# Designing a nanobody against Caulobacter ribonuclease VapC

Target sequence: MVVDSSAIYAIIAGEPEREQLSDVLDAASRAWVSAATLTECVVVMLGKKTPGDPVAILERFIRIYRLKVVPVDEAQWRLAAEALSRFGKGRHPARLNYGDSFSYALARSLDAPLLFKGDDFAHTDIRPAL

Starting nanobody, numbered sequentially along the chain: QVQLQESGGGLVQPGGSLRLSCAASGDVDDIIIVGWYRQSPGKQRELVATINIFGETEHVYSVKGRFTISRENAKNAWYLQMNSLKPEDTGVYYCHAIDLRPRSSWGQGTQVTVSS

Modelled complex:
């Protein structure tokens, strides 16, 4: 399965959905995350004005859940651009943003389900992991 | 795993103040939420306040404006500042932690008594 920033943030921030998301992620035989998705998580966490180090938190998260970090390649770039054209905010009920497009692209490239929270992927062609 | 130890409870008059402390040991870098809970005699343990690793806090309505949860950086310690104490605040106060795995850990509790 591929993990979106929305699921990572929900677990780290201790949101109500954290236990269900954690259980699904821990049970997965293989879990991937885009390097771009991890950078998006840093941007979100820096916006929270936390005294904690976002990189250190994400490194522990990756270790605990055994995530494989995947670089963004040319095929993923083209899939992300296609997704933004089809499902982008203001164009489609899905309302995909820039960060979402990399989780989408990785999930499409691996033909894998996506673990996410919220509605941004609900009206796309991605298989939900939850 | 995380171990938690509360301190700072005691007897106080109505309108008084107390500061509860929670010291954590063990895998403290994995903690994502700390909360204070209280249990009055004959009642269920209830949430009082929480703080996450980003410093975002939530307080239940009955203590909002009177109690403040906080974290001391670099000491793995959390506090509950309790002001304008009322008899209904009487109970055993517990520190609670949730980690990234997630696992739940509880302290032993500290007694708070608000009485004339």
């Amino acid at each position: 399965m591929v993990v979106d920033s929305s699921a990572i943030y929900a677990i780290i921030a201790g949101e109500p959905e954290r236990e269900q998301l954690s259980d699904v992620l821990d049970a997965a035989s293989r879990a991937w995350v885009s390097a771009a998705t991890l950078t998006e998580c840093v941007v979100v966490m820096l916006g929270k004005k936390t005294p904690g180090d976002p990189v250190a938190i994400l490194e522990r998260f990756i270790r605990i859940y055994r995530l494989k970090v995947v670089p963004v390649d040319e095929a993923q770039w083209r899939l992300a651009a296609e997704a933004l054209s089809r499902f982008g905010k203001g164009r489609h009920p899905a309302r995909l943003n820039y960060g979402d497009s990399f989780s989408y692209a990785l999930a499409r490239s691996l033909d894998a389900p996506l673990l996410f929270k919220g509605d941004d992927f609900a009206h796309t062609d991605i298989r939900p992991a939850l | 795993q995380v171990q938690l130890q509360e301190s700072g409870g005691g007897l106080v008059q109505p309108g008084g103040s107390l500061r509860l402390s929670c010291a954590a040991s063990g895998d403290v870098d994995d903690i994502i939420i700390v909360g204070w809970y209280r249990q009055s005699p004959g009642k269920q343990r209830e949430l009082v306040a929480t703080i996450n690793i980003f410093g975002e806090t939530e307080h239940v309505y009955s203590v909002k404006g009177r109690f403040t949860i906080s974290r001391e950086n670099a000491k793995n310690a959390w506090y509950l500042q309790m002001n304008s104490l009322k008899p209904e605040d009487t109970g055993v106060y517990y520190c609670h932690a949730i980690d990234l795995r997630p696992r739940s850990s509880w302290g032993q509790g500290t007694q708070v008594t608000v009485s004339s």

All structures and binding outcomes here are predictions from modelled interfaces, not measurements.

## Round 1: p.Arg101Ile

Problem: What happens when isoleucine replaces Arg101 in the binder's CDR3 loop?

Solution: The modelled interaction gets weaker, so the starting design stays. Both residues rest against target Ile64, but the backbone hydrogen bond from position 101 to target Ser22 disappears, which may explain the setback.

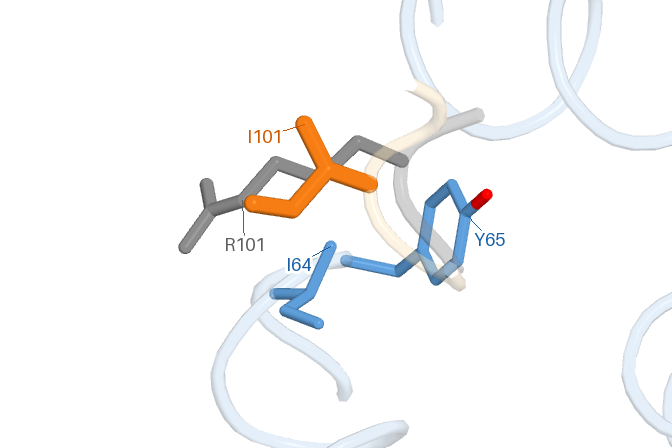
The p.Arg101Ile site with target Ile64 and Tyr65, showing the old side chain in gray, the new in orange and target residues in blue. Only one of the repeated predictions is pictured each time, with dashes for its possible hydrogen bonds; some don't hold up in repeat predictions, and the text doesn't count them.

## Round 2: p.Glu56Tyr

Problem: How does tyrosine compare with glutamate at position 56 in CDR2?

Solution: It comes out behind in the prediction and is dropped. Binder Glu56 forms a salt bridge with Lys48 in a target loop. Tyrosine lies against that lysine and hydrogen-bonds to it, but these contacts apparently cannot replace the attraction between opposite charges.

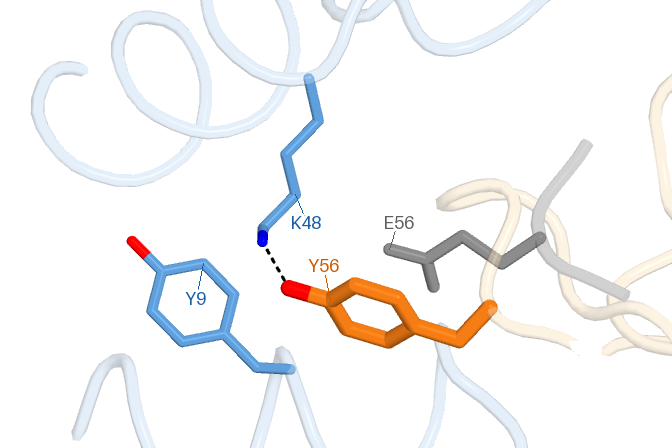
The p.Glu56Tyr site with target Tyr9 and Lys48.

## Round 3: p.Ile32Asp/p.Phe54Met

Problem: What follows from pairing aspartate at CDR1 position 32 with methionine at CDR2 position 54?

Solution: The calculation strongly disfavors the pair, and neither is kept. Binder Ile32 normally touches target Ile12, while Phe54 nestles among target Tyr9, Ile12, Ala13, Met45, Lys48 and Thr50. The variant cannot be placed reliably, so its contacts are unknown. A charge beside this largely nonpolar patch and the loss of the ring could both contribute.

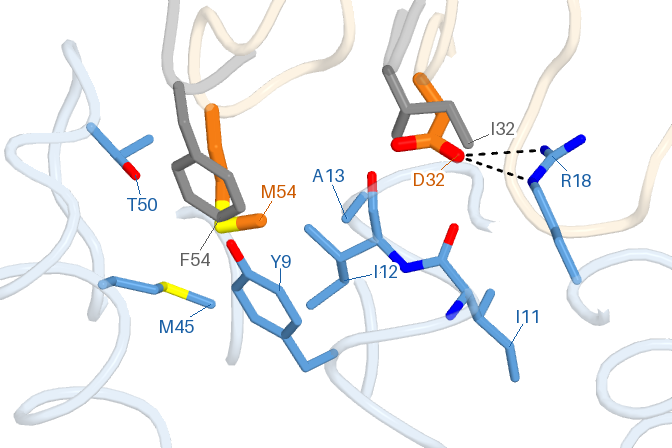
The p.Ile32Asp/p.Phe54Met sites with target residues including Tyr9, Ile12 and Met45.

## Round 4: p.Phe54Trp

Problem: How does a larger aromatic side chain fare at binder position 54?

Solution: Tryptophan is disfavored by the calculation, and Phe54 stays. The new ring still meets target Ile12, Ala13, Lys48 and Thr50 but loses Tyr9 and Met45. Its shape probably suits the patch less well, despite offering more surface.

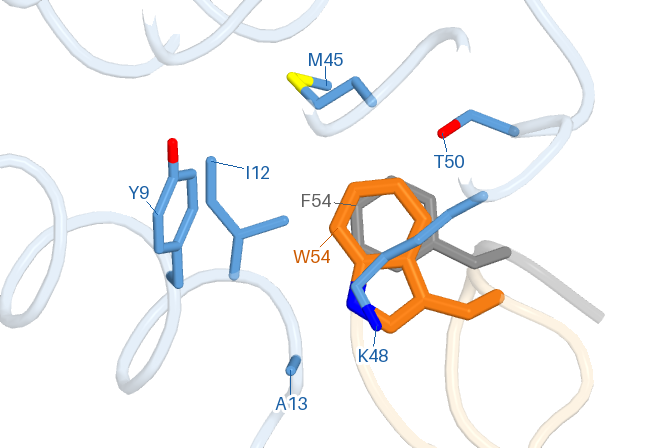
The p.Phe54Trp site with target Tyr9, Ile12, Ala13, Met45, Lys48 and Thr50.

## Round 5: p.Ile32Val/p.Phe54Leu

Problem: What if binder positions 32 and 54 both become smaller but stay hydrophobic?

Solution: Predicted binding weakens, so the pair is set aside. Val32 preserves the contact with target Ile12, whereas Leu54 retains only Ala13 and Met45 of the ring's target partners. Binder Leu100 gains a contact with target Arg60. Reduced packing at position 54 is a plausible cause, although neither substitution is tested alone.

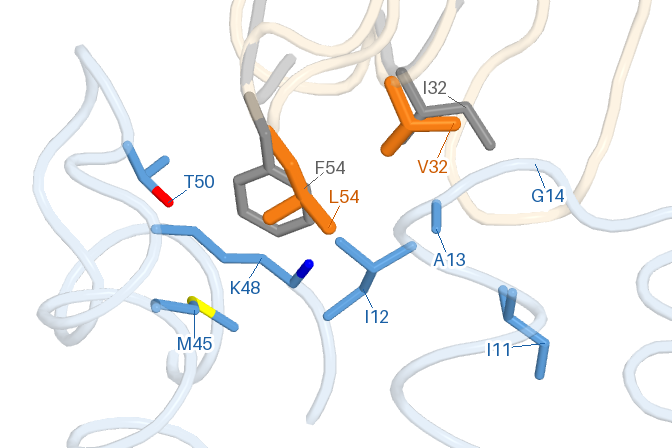
The p.Ile32Val/p.Phe54Leu sites with target residues including Ile12, Ala13 and Met45.

## Round 6: p.Ile32Trp

Problem: What does tryptophan do at position 32 in CDR1?

Solution: It falls far behind in the prediction and is discarded. Isoleucine sits against Ile12 on a target helix, but with tryptophan no dependable binding arrangement emerges. The space may be too tight for such a bulky ring.

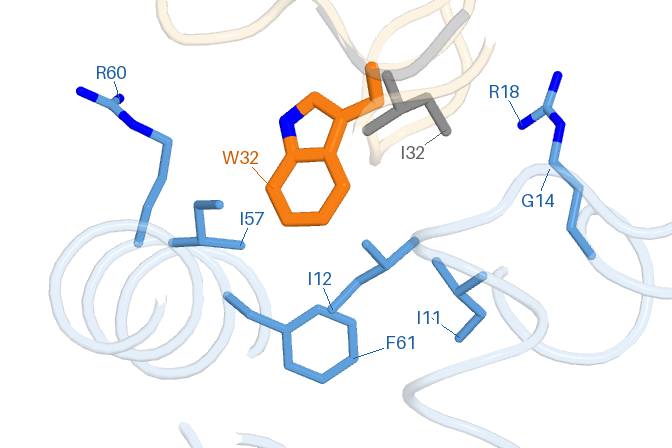
The p.Ile32Trp site with target residues including Ile12, Ile57 and Phe61.

## Round 7: p.Phe54Lys

Problem: How does the design respond to lysine at position 54?

Solution: The modelled interaction gets much weaker, and phenylalanine remains. The variant's position on the target is uncertain. A likely difficulty is that lysine brings a positive charge to where the ring meets nonpolar target Ile12 and Met45, close to the target's own Lys48.

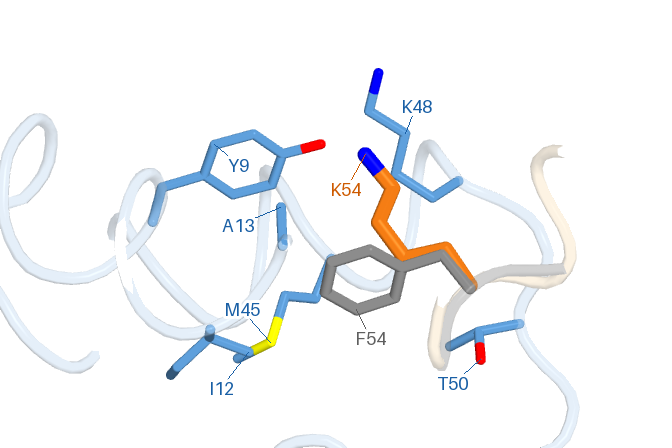
The p.Phe54Lys variant laid onto the earlier design's pose, with target residues including Ile12, Met45 and Lys48.

## Round 8: p.Phe54Met

Problem: What is the effect of methionine at position 54 by itself?

Solution: The calculation disfavors it, so it is not adopted. Met54 reaches target Tyr9, Ala13 and Thr50 but gives up Ile12, Met45 and Lys48. A flexible chain seems to cover this patch less fully than a flat ring. The setback is smaller than in round 3, suggesting that Asp32 adds to the damage there.

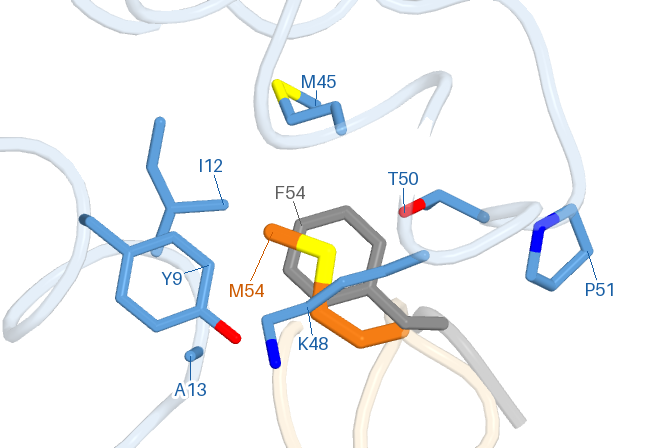
The p.Phe54Met site with target residues including Tyr9, Ala13 and Thr50.

## Round 9: p.Asn52Asp/p.Phe54Tyr

Problem: How do aspartate at position 52 and tyrosine at 54 fare together in CDR2?

Solution: They come out far behind the best design so far in the prediction, and both are dropped. Binder Asn52 originally grazes target Ala13, which Phe54 also contacts. The variant yields no trustworthy model of the complex. Burying either a new charge or a new hydroxyl could be costly, but their effects cannot be separated.

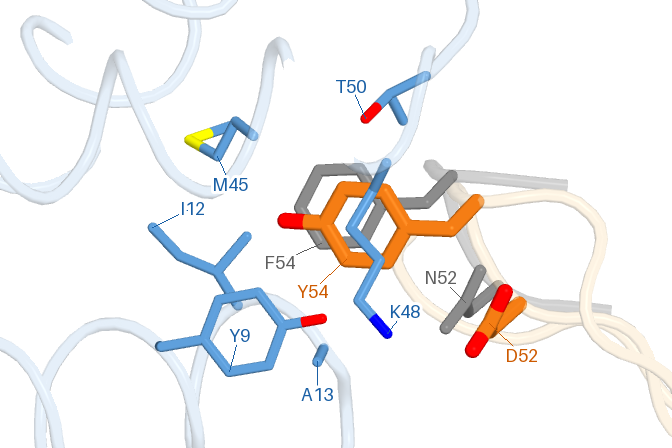
The p.Asn52Asp/p.Phe54Tyr sites with target residues including Tyr9, Ala13 and Met45.

## Round 10: p.Asp30Leu/p.Ile32Glu

Problem: What happens when CDR1 takes leucine at position 30 and glutamate at 32?

Solution: Predicted binding becomes much weaker, and the starting design stands. The original residues supply a salt bridge from Asp30 to target Arg60 and packing from Ile32 to target Ile12. The new contacts cannot be established, but each substitution looks mismatched: one removes the arginine's charge partner, and the other puts an acid beside a hydrophobic residue.

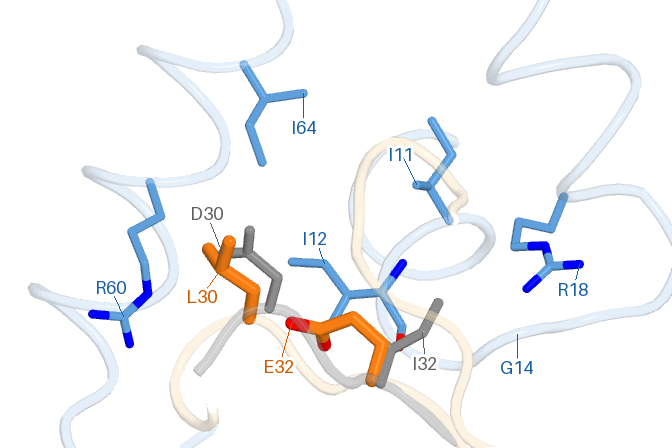
The p.Asp30Leu/p.Ile32Glu sites with target residues including Ile12 and Arg60.

## Round 11: p.Phe54Arg

Problem: How does arginine compare with phenylalanine at position 54?

Solution: It is heavily disfavored by the calculation and is not kept. The model finds no convincing placement for this variant. Arginine has a flat end group, but, as with lysine, its charge probably suits neither the nonpolar surface that Phe54 covers nor nearby target Lys48.

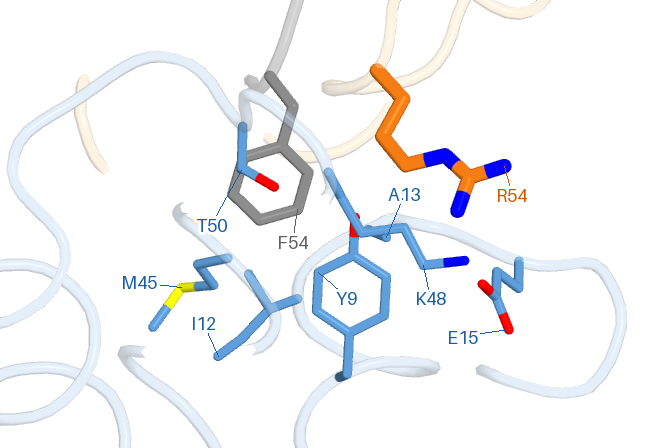
The p.Phe54Arg site with target residues including Ile12, Met45 and Lys48.

## Round 12: p.Ile98Asp

Problem: What does an acidic side chain do at position 98 in CDR3?

Solution: The prediction is essentially unchanged, so Ile98 stays. Isoleucine only brushes target Arg18, while aspartate presses against it and forms a salt bridge. However, the new charge also lies near target Glu19, and that repulsion may cancel the gain.

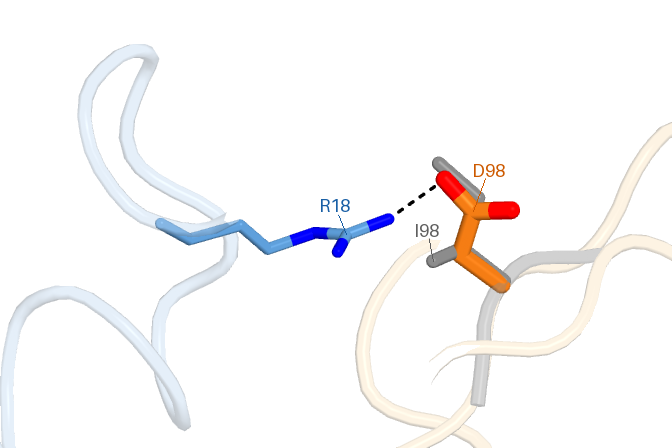
The p.Ile98Asp site with target Arg18.

## Round 13: p.Pro102Lys

Problem: What follows when lysine replaces Pro102 in CDR3?

Solution: The modelled interaction gets stronger, making this the best design so far. Proline makes only glancing contact with target Ser22 and Tyr65. Lysine lies against Ser22 and forms salt bridges with target Asp23 and Asp26, so its reach appears to engage surface that proline leaves unused.

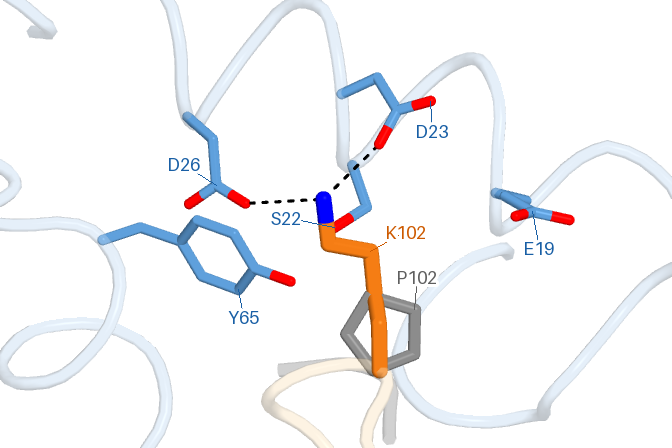
The p.Pro102Lys site with target residues including Ser22, Asp23 and Asp26.

## Round 14: p.Ile33Leu/p.Gly55Asp

Problem: With Lys102 in place, how do leucine at CDR1 position 33 and aspartate at CDR2 position 55 fare?

Solution: The pair is favored by the calculation, and both are carried forward. Binder Ile33 rests against target Gly14 and Arg18, which Leu33 only skims. Asp55 makes fuller contact with target Thr50 than glycine does, although binder Phe54 loses a backbone hydrogen bond to that threonine. These mixed changes do not clearly explain the gain, and neither substitution can be credited alone.

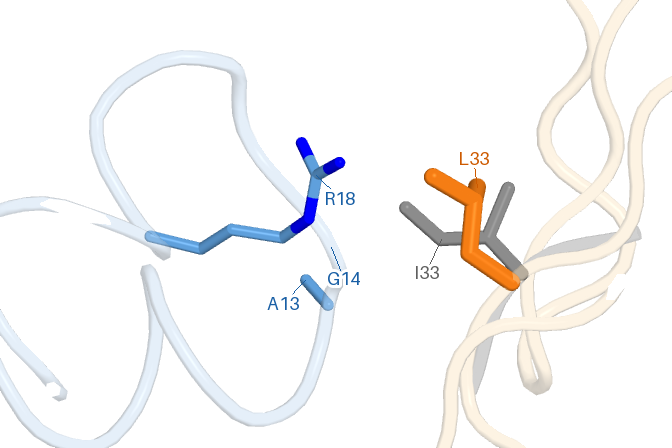
The p.Ile33Leu site with target Ala13, Gly14 and Arg18.

## Round 15: p.Lys102Ile

Problem: What happens when binder position 102 changes from lysine to isoleucine?

Solution: Isoleucine comes out ahead in the prediction and joins the best design so far. The salt bridges to target Asp23 and Asp26 are lost, but Ile102 keeps the Ser22 contact and adds target Arg18 and Glu19. Charged residues have nonpolar stems, and packing along this helix may be worth more than salt bridges that compete with water.

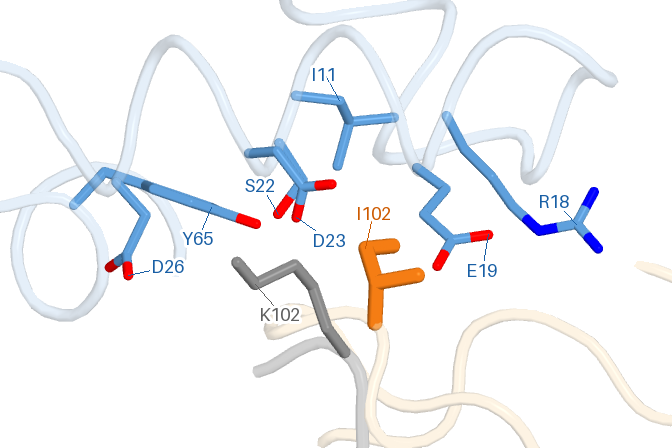
The p.Lys102Ile site with target residues including Arg18, Glu19 and Ser22.

## Round 16: p.Ile53Val

Problem: What is the effect of shortening Ile53 in CDR2 to valine?

Solution: Predicted binding stays about level, and Ile53 is retained. In the best design so far, it lightly touches target Ile12, Thr50 and Ile57. Valine settles against Ile57, but binder Asp29 loses its packing and salt bridge with target Arg60, possibly offsetting that gain.

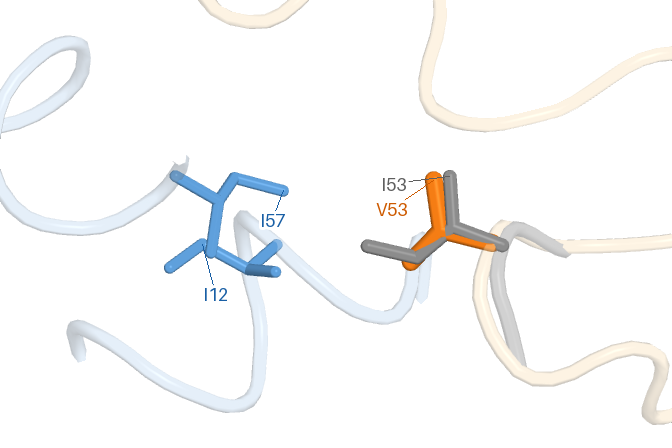
The p.Ile53Val site with target Ile12 and Ile57.

## The resulting design: p.Ile33Leu/p.Gly55Asp/p.Pro102Ile

The overall best design comes from round 15. It is far ahead of the start in the prediction, and its interface is modelled with confidence.

Final sequence: QVQLQESGGGLVQPGGSLRLSCAASGDVDDIILVGWYRQSPGKQRELVATINIFDETEHVYSVKGRFTISRENAKNAWYLQMNSLKPEDTGVYYCHAIDLRIRSSWGQGTQVTVSS

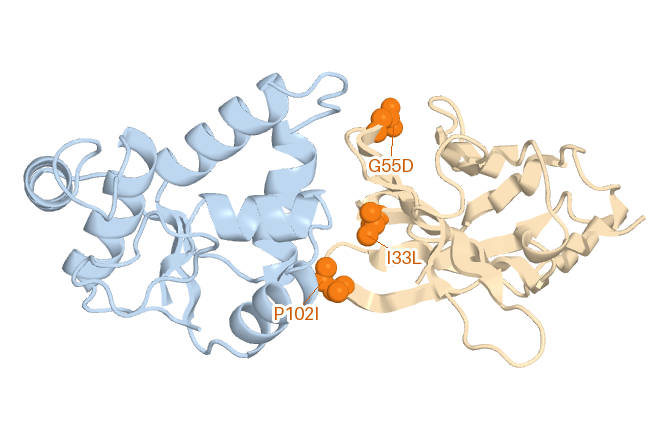
The whole final complex, with the target in pale blue, the binder in pale orange and side chains that differ from the start as orange spheres.

## What this target wants from a binder

The predictions favor a hydrophobic center built on binder Phe54, which in the final model contacts target Tyr9, Ile12, Ala13, Met45, Lys48 and Pro51. Every variant that replaces it falls behind. Nearby, binder Ile32 offers a modestly sized nonpolar partner for target Ile12, and Asn52 hydrogen-bonds to the backbone of target Ala13.

Around this center, the favored design pairs binder Glu56 with target Lys48, and binder Asp29 and Asp30 with target Arg60. Binder Leu33 and Asp55 are supported only as a pair.

In CDR3, Leu100, which is never varied, lies against target Ile57, Arg60 and Ile64 and makes a backbone hydrogen bond to Tyr65. The calculation prefers arginine to isoleucine at binder position 101. At 102 it favors a side chain that reaches the target helix around Ser22, with isoleucine ahead of lysine and lysine ahead of proline.

The predictions argue against positive charge at position 54, tryptophan at 32 or 54, and probably acids at 32, although those are tested only in pairs. They also caution against chasing salt bridges for their own sake: Asp98 gains one beside a like charge and brings no clear computed benefit.